The target was an ESX-1 secretion-associated protein from Streptomyces.

Target sequence: MTTKTVTINSLITDYAQDIAAEAGLDAADYPKTAAGLSKLLTDVAHGISRIDNIHSWLTDAAADLDALHRVDATSDQRNAVLARVDARLYEAHYDLT

Starting antibody Fv, with heavy (HC) and light (LC) chains each numbered sequentially: VH: QVQLKESGPGLVAPSQSLSITCTVSGFSLTSYGVNWVRQPPGKGLEWLGMISLGGKLAYNSALKSRLSISKDNSKSQVFLKMNSLHTDDTARYYCARRTRSDMDYWGQGTTLTVSS VL: DIQMTQSPASLSASVGETVTITCRASGNIRIFLAWYQQKQGKSPQLLVYYASELEDGVPSRFSGSGSGTQYSLKINSLQPEDFGSYYCQHWYDDSATFGGGTKLEIK

Predicted starting complex, target first:
Amino acid sequence: MTTKTVTINSLITDYAQDIAAEAGLDAADYPKTAAGLSKLLTDVAHGISRIDNIHSWLTDAAADLDALHRVDATSDQRNAVLARVDARLYEAHYDLT
Amino acid sequence: QVQLKESGPGLVAPSQSLSITCTVSGFSLTSYGVNWVRQPPGKGLEWLGMISLGGKLAYNSALKSRLSISKDNSKSQVFLKMNSLHTDDTARYYCARRTRSDMDYWGQGTTLTVSS
Amino acid sequence: DIQMTQSPASLSASVGETVTITCRASGNIRIFLAWYQQKQGKSPQLLVYYASELEDGVPSRFSGSGSGTQYSLKINSLQPEDFGSYYCQHWYDDSATFGGGTKLEIK
Repeated sequence: MTTKTVTINSLITDYAQDIAAEAGLDAADYPKTAAGLSKLLTDVAHGISRIDNIHSWLTDAAADLDALHRVDATSDQRNAVLARVDARLYEAHYDLT
Repeated sequence: QVQLKESGPGLVAPSQSLSITCTVSGFSLTSYGVNWVRQPPGKGLEWLGMISLGGKLAYNSALKSRLSISKDNSKSQVFLKMNSLHTDDTARYYCARRTRSDMDYWGQGTTLTVSS
Repeated sequence: DIQMTQSPASLSASVGETVTITCRASGNIRIFLAWYQQKQGKSPQLLVYYASELEDGVPSRFSGSGSGTQYSLKINSLQPEDFGSYYCQHWYDDSATFGGGTKLEIK
């Protein structure tokens, strides 16, 4: 396992495209921004019948993404939040696919 | 309230097979996976394997050839099978609810003794 | 497979002291690290997940830290009920491994 730079694009290509497809959604319909990804994950969470566990992971990730654009975060703070989102989406992707 | 309970044979002879059942309540096996962990007397914890909410399997690589995990979602049961038992397999066997990368609820465990 | 090296194997400390238990992973496990407490005769209980997130109901004197390959559990102001064994555990890519454990004895 290696440490990776996490970007909105990597979250989409590595996880969110597949996660969205499981809920019948197309990630391409959403802007490639933190806000767009947050909206996508929120919509997926509403569409997944397994709400106890995966719903929580997705809504927490969306909240983290929303927090990014509301504050002037340092590069380190932004990277830490994105790494946490990556971990949540990794686990959702692992269990859904 | 979340509960897991292990049920197994207690005493088994070497070379035989083990079957342990984990019966869960307070959550659905379609919403959470389950891990299996064992602990030999006086020793540490050893992960055996898991089954995800979707049925994906993973096993401890050292034991993989002897382990089989399955579940029945409608009965709220998860099954652990281990073949070709050795006396070294004597341990307390736990099932635990898989959440994120961790195990938030554990059963009380059931003791397996492998002895001639 | 990732190897987890936990230290120390045993530790004696007095009530009120602060102790630190460490785990080192043989490869980068990012934040996929949990800590468990096991009191004698009981099942393990989750203390920390994602390396630093405190499970609900766990006293704030417990804290986890670390990333990559180096992780620590710190217990501030030890209490008598903190006696027991502690285990780190990772999960990533079809693999989970526990550290060897730390037995904490209160003087």

All structures and binding changes here came from computational predictions, not measurements.

The first design combined HC Tyr32Lys, Met50Val, Gly54Tyr and Arg98Gln. In silico, its affinity declined sharply relative to the starting antibody, which remained the template. Originally, HC Tyr32 lay against target Asn53, HC Met50 and Arg98 rested on target Tyr94, and Arg98 formed a salt bridge with target Asp95. The variant could not be placed reliably, leaving the culprit unclear.

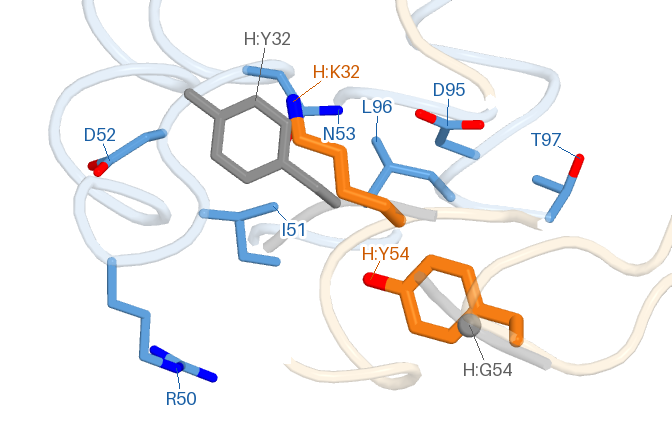
HC Gly54Tyr and Tyr32Lys near target Asn53 and Asp95, with old side chains gray, new ones orange and target residues blue. Throughout, dashed lines are the polar contacts of just the one model drawn; the text goes by what most predictions agree on, which may be fewer bonds.

Swapping in HC Ser31Lys and Thr99Tyr gave a stronger predicted binder, which became the template. Both original residues had only grazed the target. HC Lys31 now formed a salt bridge with target Asp52, while the ring of HC Tyr99 lay against target Asn53 and Trp57. Added reach and a complementary charge plausibly outweighed some packing lost elsewhere.

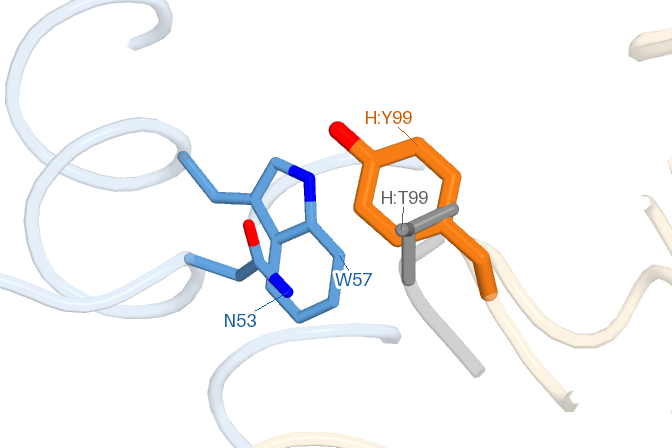
HC Thr99Tyr with target Asn53 and Trp57.

Relative to the template, HC Leu53Pro, Lys56Ser and Ser101Leu with LC Tyr92His made the modelled interaction weaker. HC Ser56 lost lysine's hold on the ring and backbone of target Tyr94, and LC His92 let go of target Tyr90. HC Arg98 also lost its contacts with target Tyr94 and Asp95. New packing by HC Leu101 on target Tyr90 and Glu91 apparently could not compensate.

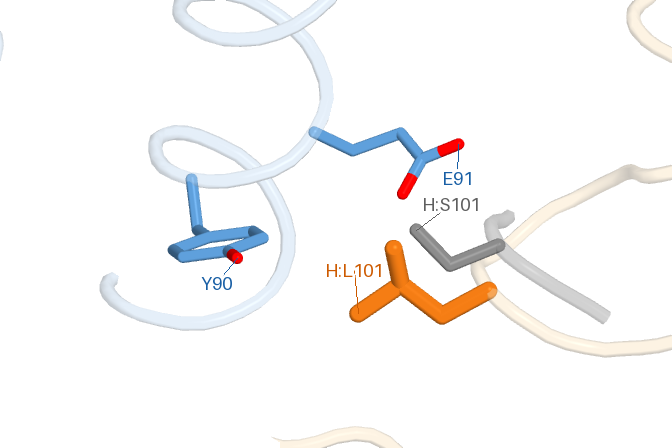
HC Ser101Leu with target Tyr90 and Glu91.

The binder bearing HC Lys31Pro and Ser101Arg was predicted to stick worse than the template. Proline traded the salt bridge with target Asp52 for a backbone hydrogen bond to target Asn53. Arginine gave up serine's hydrogen bond to target Glu91 and spread across target Tyr90, Glu91 and Tyr94, while LC Trp91 lost contacts with those tyrosines. The larger side chain may have crowded its neighbor.

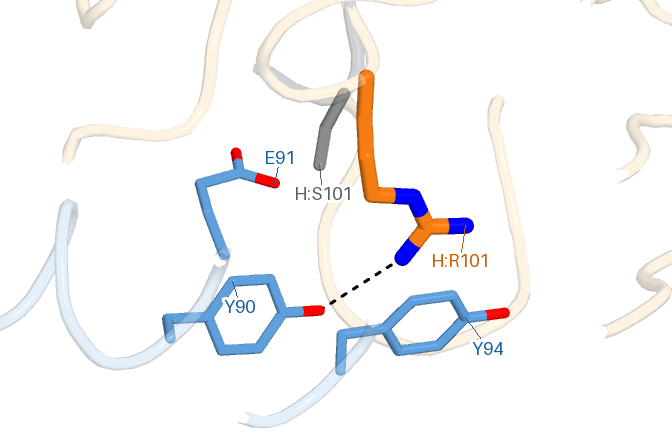
HC Ser101Arg with target Tyr90, Glu91 and Tyr94.

With HC Leu53Tyr and Arg98Leu, computed affinity fell far below the template's. No dependable pose emerged. Both original residues had contacted target Asp95, and although leucine could in principle pack against target Tyr94 as HC Arg98 had, it could not supply the positive charge.

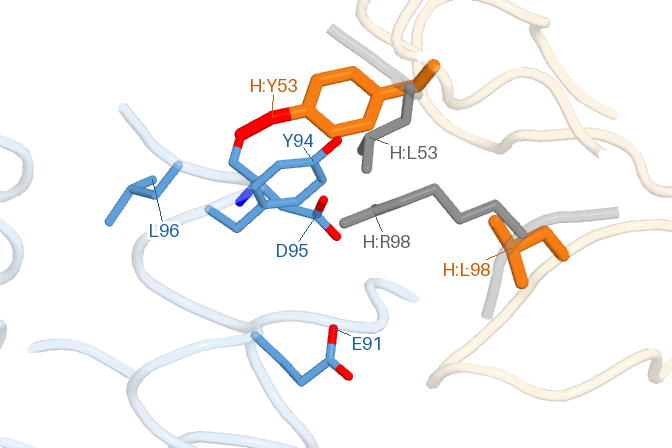
HC Leu53Tyr and Arg98Leu near target Glu91, Tyr94 and Asp95.

Introducing HC Gly54Lys with LC Trp91Phe and Asp93Arg produced a weaker predicted binder. HC Lys54 reached target Leu96, where glycine had made no lasting contact. However, LC Phe91 kept only the packing on target Tyr94, losing tryptophan's hydrogen bond and packing with target Tyr90. LC position 93 also lost its backbone hydrogen bond to Tyr90, so a looser hold on that tyrosine may have mattered.

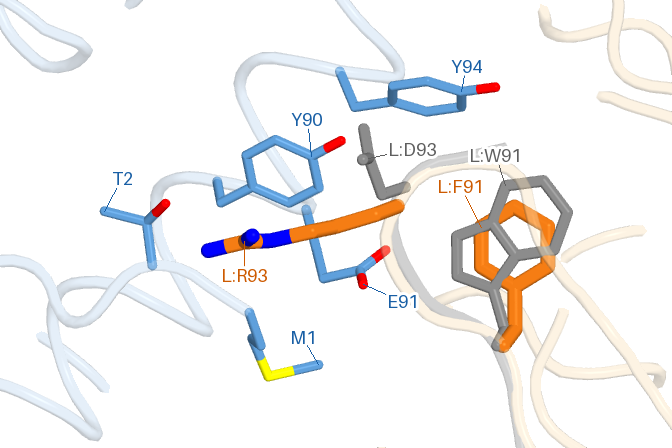
LC Trp91Phe and Asp93Arg near target Tyr90 and Tyr94, with the old binder laid onto the new pose.

Compared with the template, HC Leu53Tyr and LC Tyr92His weakened the modelled interaction. HC Tyr53 added packing on target Ile54 and a hydrogen bond to the backbone of target Asp95. But histidine again failed to hold target Tyr90, and LC Asp93's backbone bond to it disappeared. Since Leu53Tyr allowed a pose here, Arg98Leu was the likelier cause of the earlier, larger drop.

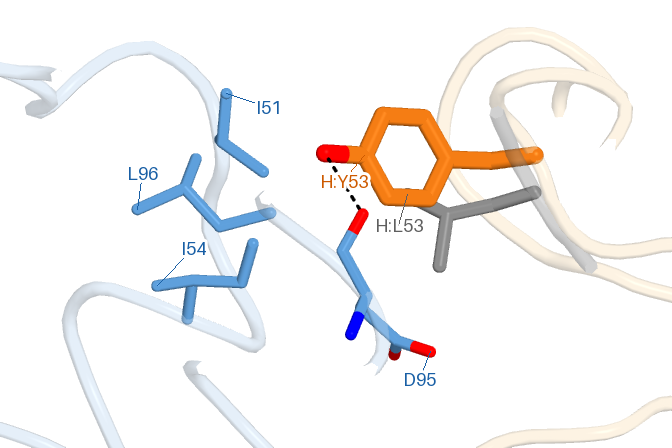
HC Leu53Tyr with target Ile54 and Asp95.

The design carrying HC Arg98Asp with LC Asn28Ser and Tyr92Leu was expected to bind far worse than the template. It had no trustworthy pose. Aspartate put a negative charge where arginine had paired with target Asp95, probably inviting repulsion, and leucine removed the ring that had rested on target Tyr90. LC Asn28 had merely brushed the target's N-terminus.

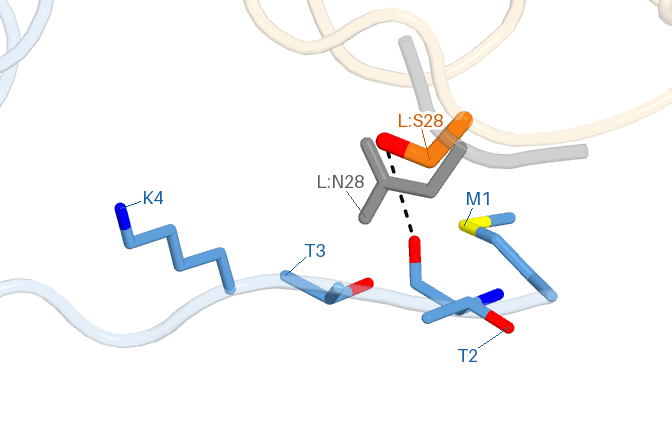
LC Asn28Ser near target Met1, Thr2, Thr3 and Lys4.

For HC Gly54Lys with LC Asp93Arg and Ser95Pro, computed affinity improved, and this design became the template. HC Lys54 again reached target Leu96, but this time LC Arg93 preserved the backbone hydrogen bond to target Tyr90. Nearby HC residues gained packing on target Ile51, Ile54 and Thr97. Neither serine nor proline at LC position 95 made steady contact. The earlier design with Lys54 and Arg93 had Trp91Phe instead of Ser95Pro, so keeping tryptophan, stiffening the loop with proline, or both may have helped.

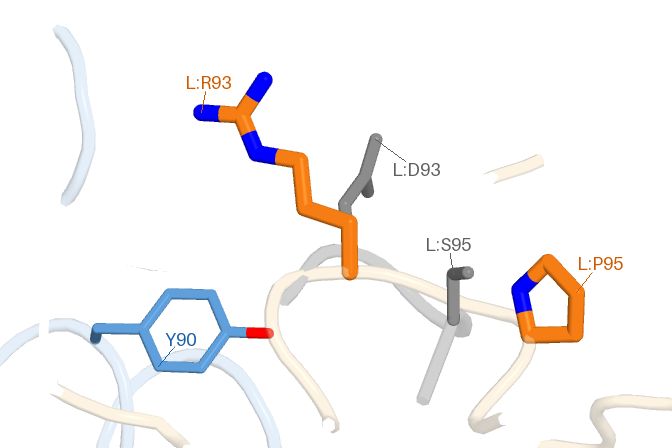
LC Asp93Arg and Ser95Pro near target Tyr90.

Swapping in HC Arg98Lys with LC Phe32Ser and Asp94Ser left a much weaker predicted binder. Its placement was uncertain. In the template, HC Arg98 bridged target Glu91 and Asp95, LC Phe32 covered target Ala87 and Tyr90, and LC Asp94 hydrogen-bonded to target Tyr94. Lysine kept the charge but lacked arginine's flat, branched tip, though the two serines could equally have explained the drop.

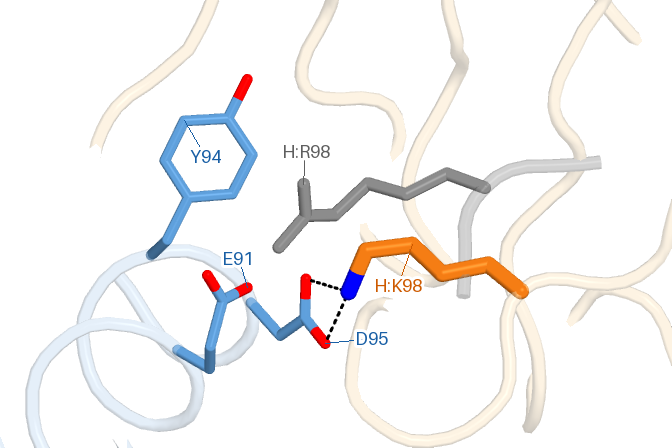
HC Arg98Lys near target Glu91, Tyr94 and Asp95.

Relative to the template, HC Thr30Met and Lys56Leu with LC Phe32Tyr and Trp91Met made the modelled interaction far weaker. No credible pose was found. HC Lys56 and LC Trp91 had both rested on target Tyr94, so the design removed a side-chain hydrogen bond donor and an aromatic partner from that residue at once, a plausible but unproven cause.

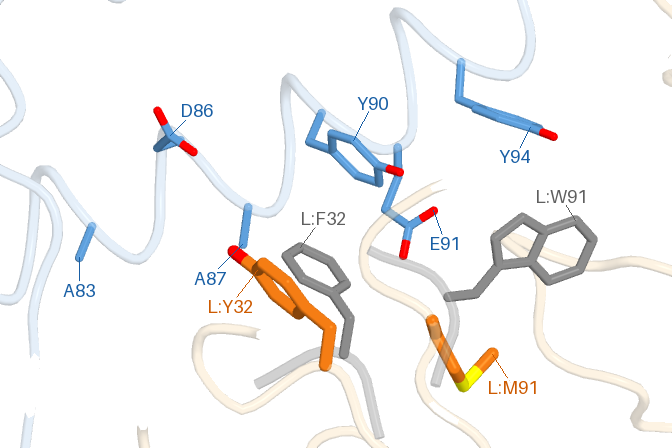
LC Phe32Tyr and Trp91Met near target Ala87, Tyr90 and Tyr94, with the variant laid onto the template's pose.

The binder bearing HC Leu53Asn, Lys56Asp and Tyr99Phe with LC Tyr92Arg was predicted to stick far worse than the template. It could not be positioned with confidence. Asparagine was a polar replacement for a leucine lying against target Ile51 and Ile54, aspartate could not donate lysine's hydrogen bond to the backbone of target Tyr94, and target Tyr90 lost an aromatic neighbor. Any of these could have contributed.

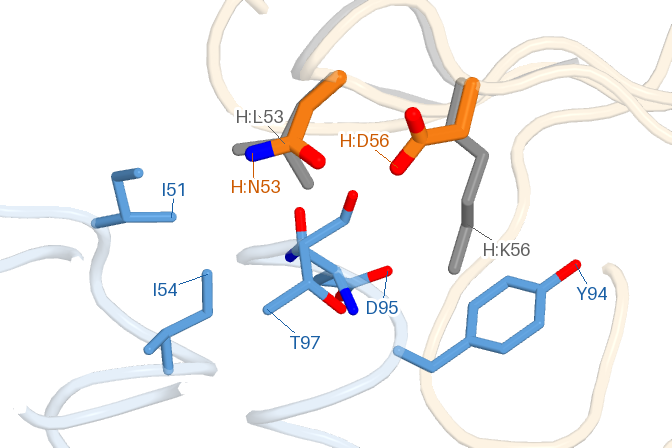
HC Leu53Asn and Lys56Asp near target Ile51, Ile54 and Tyr94, with the variant laid onto the template's pose.

In silico, the design with HC Lys56Arg, Leu57Ile and Met103Leu plus LC Trp91Phe gained affinity, and it became the template. HC Arg56 kept lysine's packing and backbone hydrogen bond at target Tyr94. LC Phe91 exchanged packing on that residue for a backbone hydrogen bond with target Tyr90, while HC Arg98 gained a hydrogen bond to Tyr94 and lost its bridge to target Asp95. HC positions 57 and 103 made no lasting contact. The new hydrogen bonds may have helped, but no single substitution could be credited, and Trp91Phe had also appeared in a weaker design.

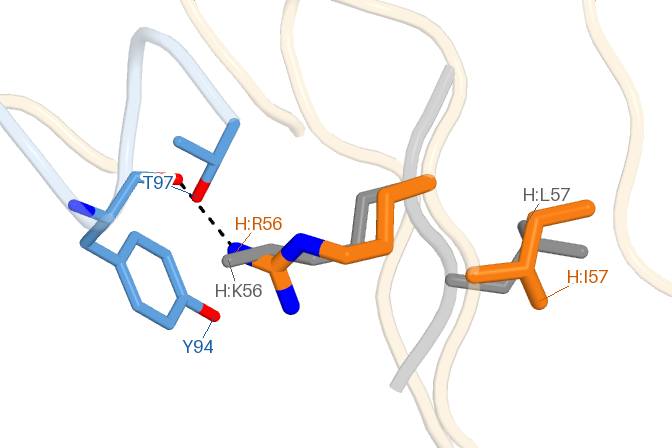
HC Lys56Arg and Leu57Ile near target Tyr94 and Thr97.

Introducing HC Arg56Leu and LC Phe91Val gave a far weaker predicted binder. HC Leu56 lost target Tyr94 and only skimmed target Thr97, while LC Val91 lost the backbone hydrogen bond and hardly reached target Tyr90. HC Arg98 regained its bridge to target Asp95 but lost its hydrogen bond to Tyr94, suggesting that the tyrosines mattered more than that charge pair.

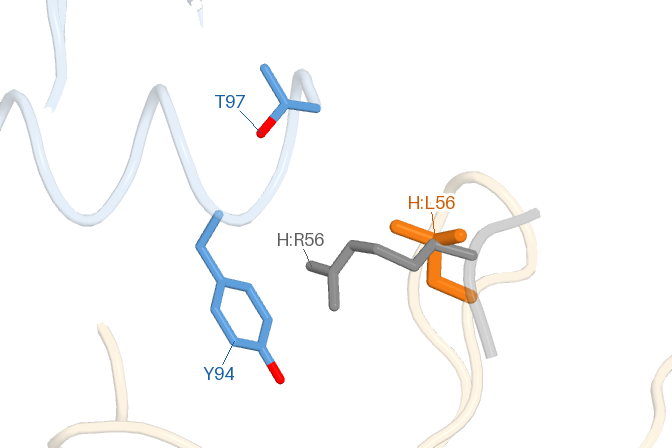
HC Arg56Leu near target Tyr94 and Thr97.

Against the template, HC Tyr32Gly, Arg98His and Arg100Tyr with LC Arg30Lys greatly weakened the modelled interaction. No reliable pose remained. HC Arg100 had rested on target Trp57, and LC Arg30 had paired with target Asp86. Histidine, shorter and mostly neutral, was probably a poor stand-in for HC Arg98 at target Glu91 and Tyr94. Every design replacing that arginine fared far worse, although none changed it alone.

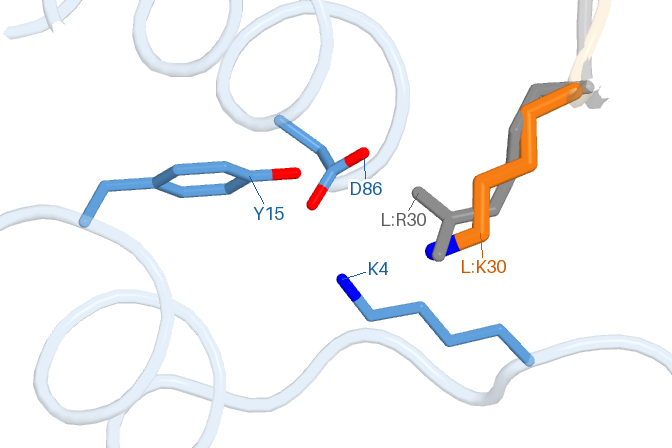
LC Arg30Lys near target Lys4, Tyr15 and Asp86, with the variant laid onto the template's pose.

The best design overall carried HC Ser31Lys, Gly54Lys, Lys56Arg, Leu57Ile, Thr99Tyr and Met103Leu, with LC Trp91Phe, Asp93Arg and Ser95Pro. It was predicted to bind far better than the starting antibody, with moderate confidence in its interface.

Final sequence: VH: QVQLKESGPGLVAPSQSLSITCTVSGFSLTKYGVNWVRQPPGKGLEWLGMISLKGRIAYNSALKSRLSISKDNSKSQVFLKMNSLHTDDTARYYCARRYRSDLDYWGQGTTLTVSS VL: DIQMTQSPASLSASVGETVTITCRASGNIRIFLAWYQQKQGKSPQLLVYYASELEDGVPSRFSGSGSGTQYSLKINSLQPEDFGSYYCQHFYRDPATFGGGTKLEIK

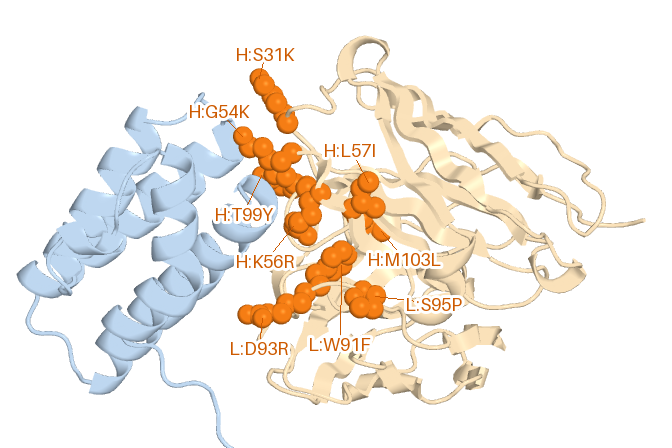
The final complex, with the target pale blue, the binder pale orange and side chains that differ from the start as orange spheres.

The predictions favored a binder built around the target's helical Tyr90, Glu91 and Tyr94. At Tyr94, that meant arginine at HC 98, which also paired with Glu91, and a long, basic hydrogen bond donor at HC 56, supported by HC Met50 and LC Asp94. Tyr90 was best served by aromatics at LC 32, 91 and 92 and by hydrogen bonds from the adjoining LC backbone. Glu91 suited a small, polar serine at HC 101. Around the edge, the better designs placed HC Tyr99 against target Asn53, HC Arg100 against target Trp57, lysines at HC 31 and 54 beside target Ile51 and Leu96, and LC Arg30 opposite target Asp86.

With the caveat that substitutions always came in groups, the predictions argued against replacing HC Arg98 or LC Tyr92, putting short, hydrophobic or acidic residues at HC 56, enlarging HC 101, or giving up the ring at LC 91.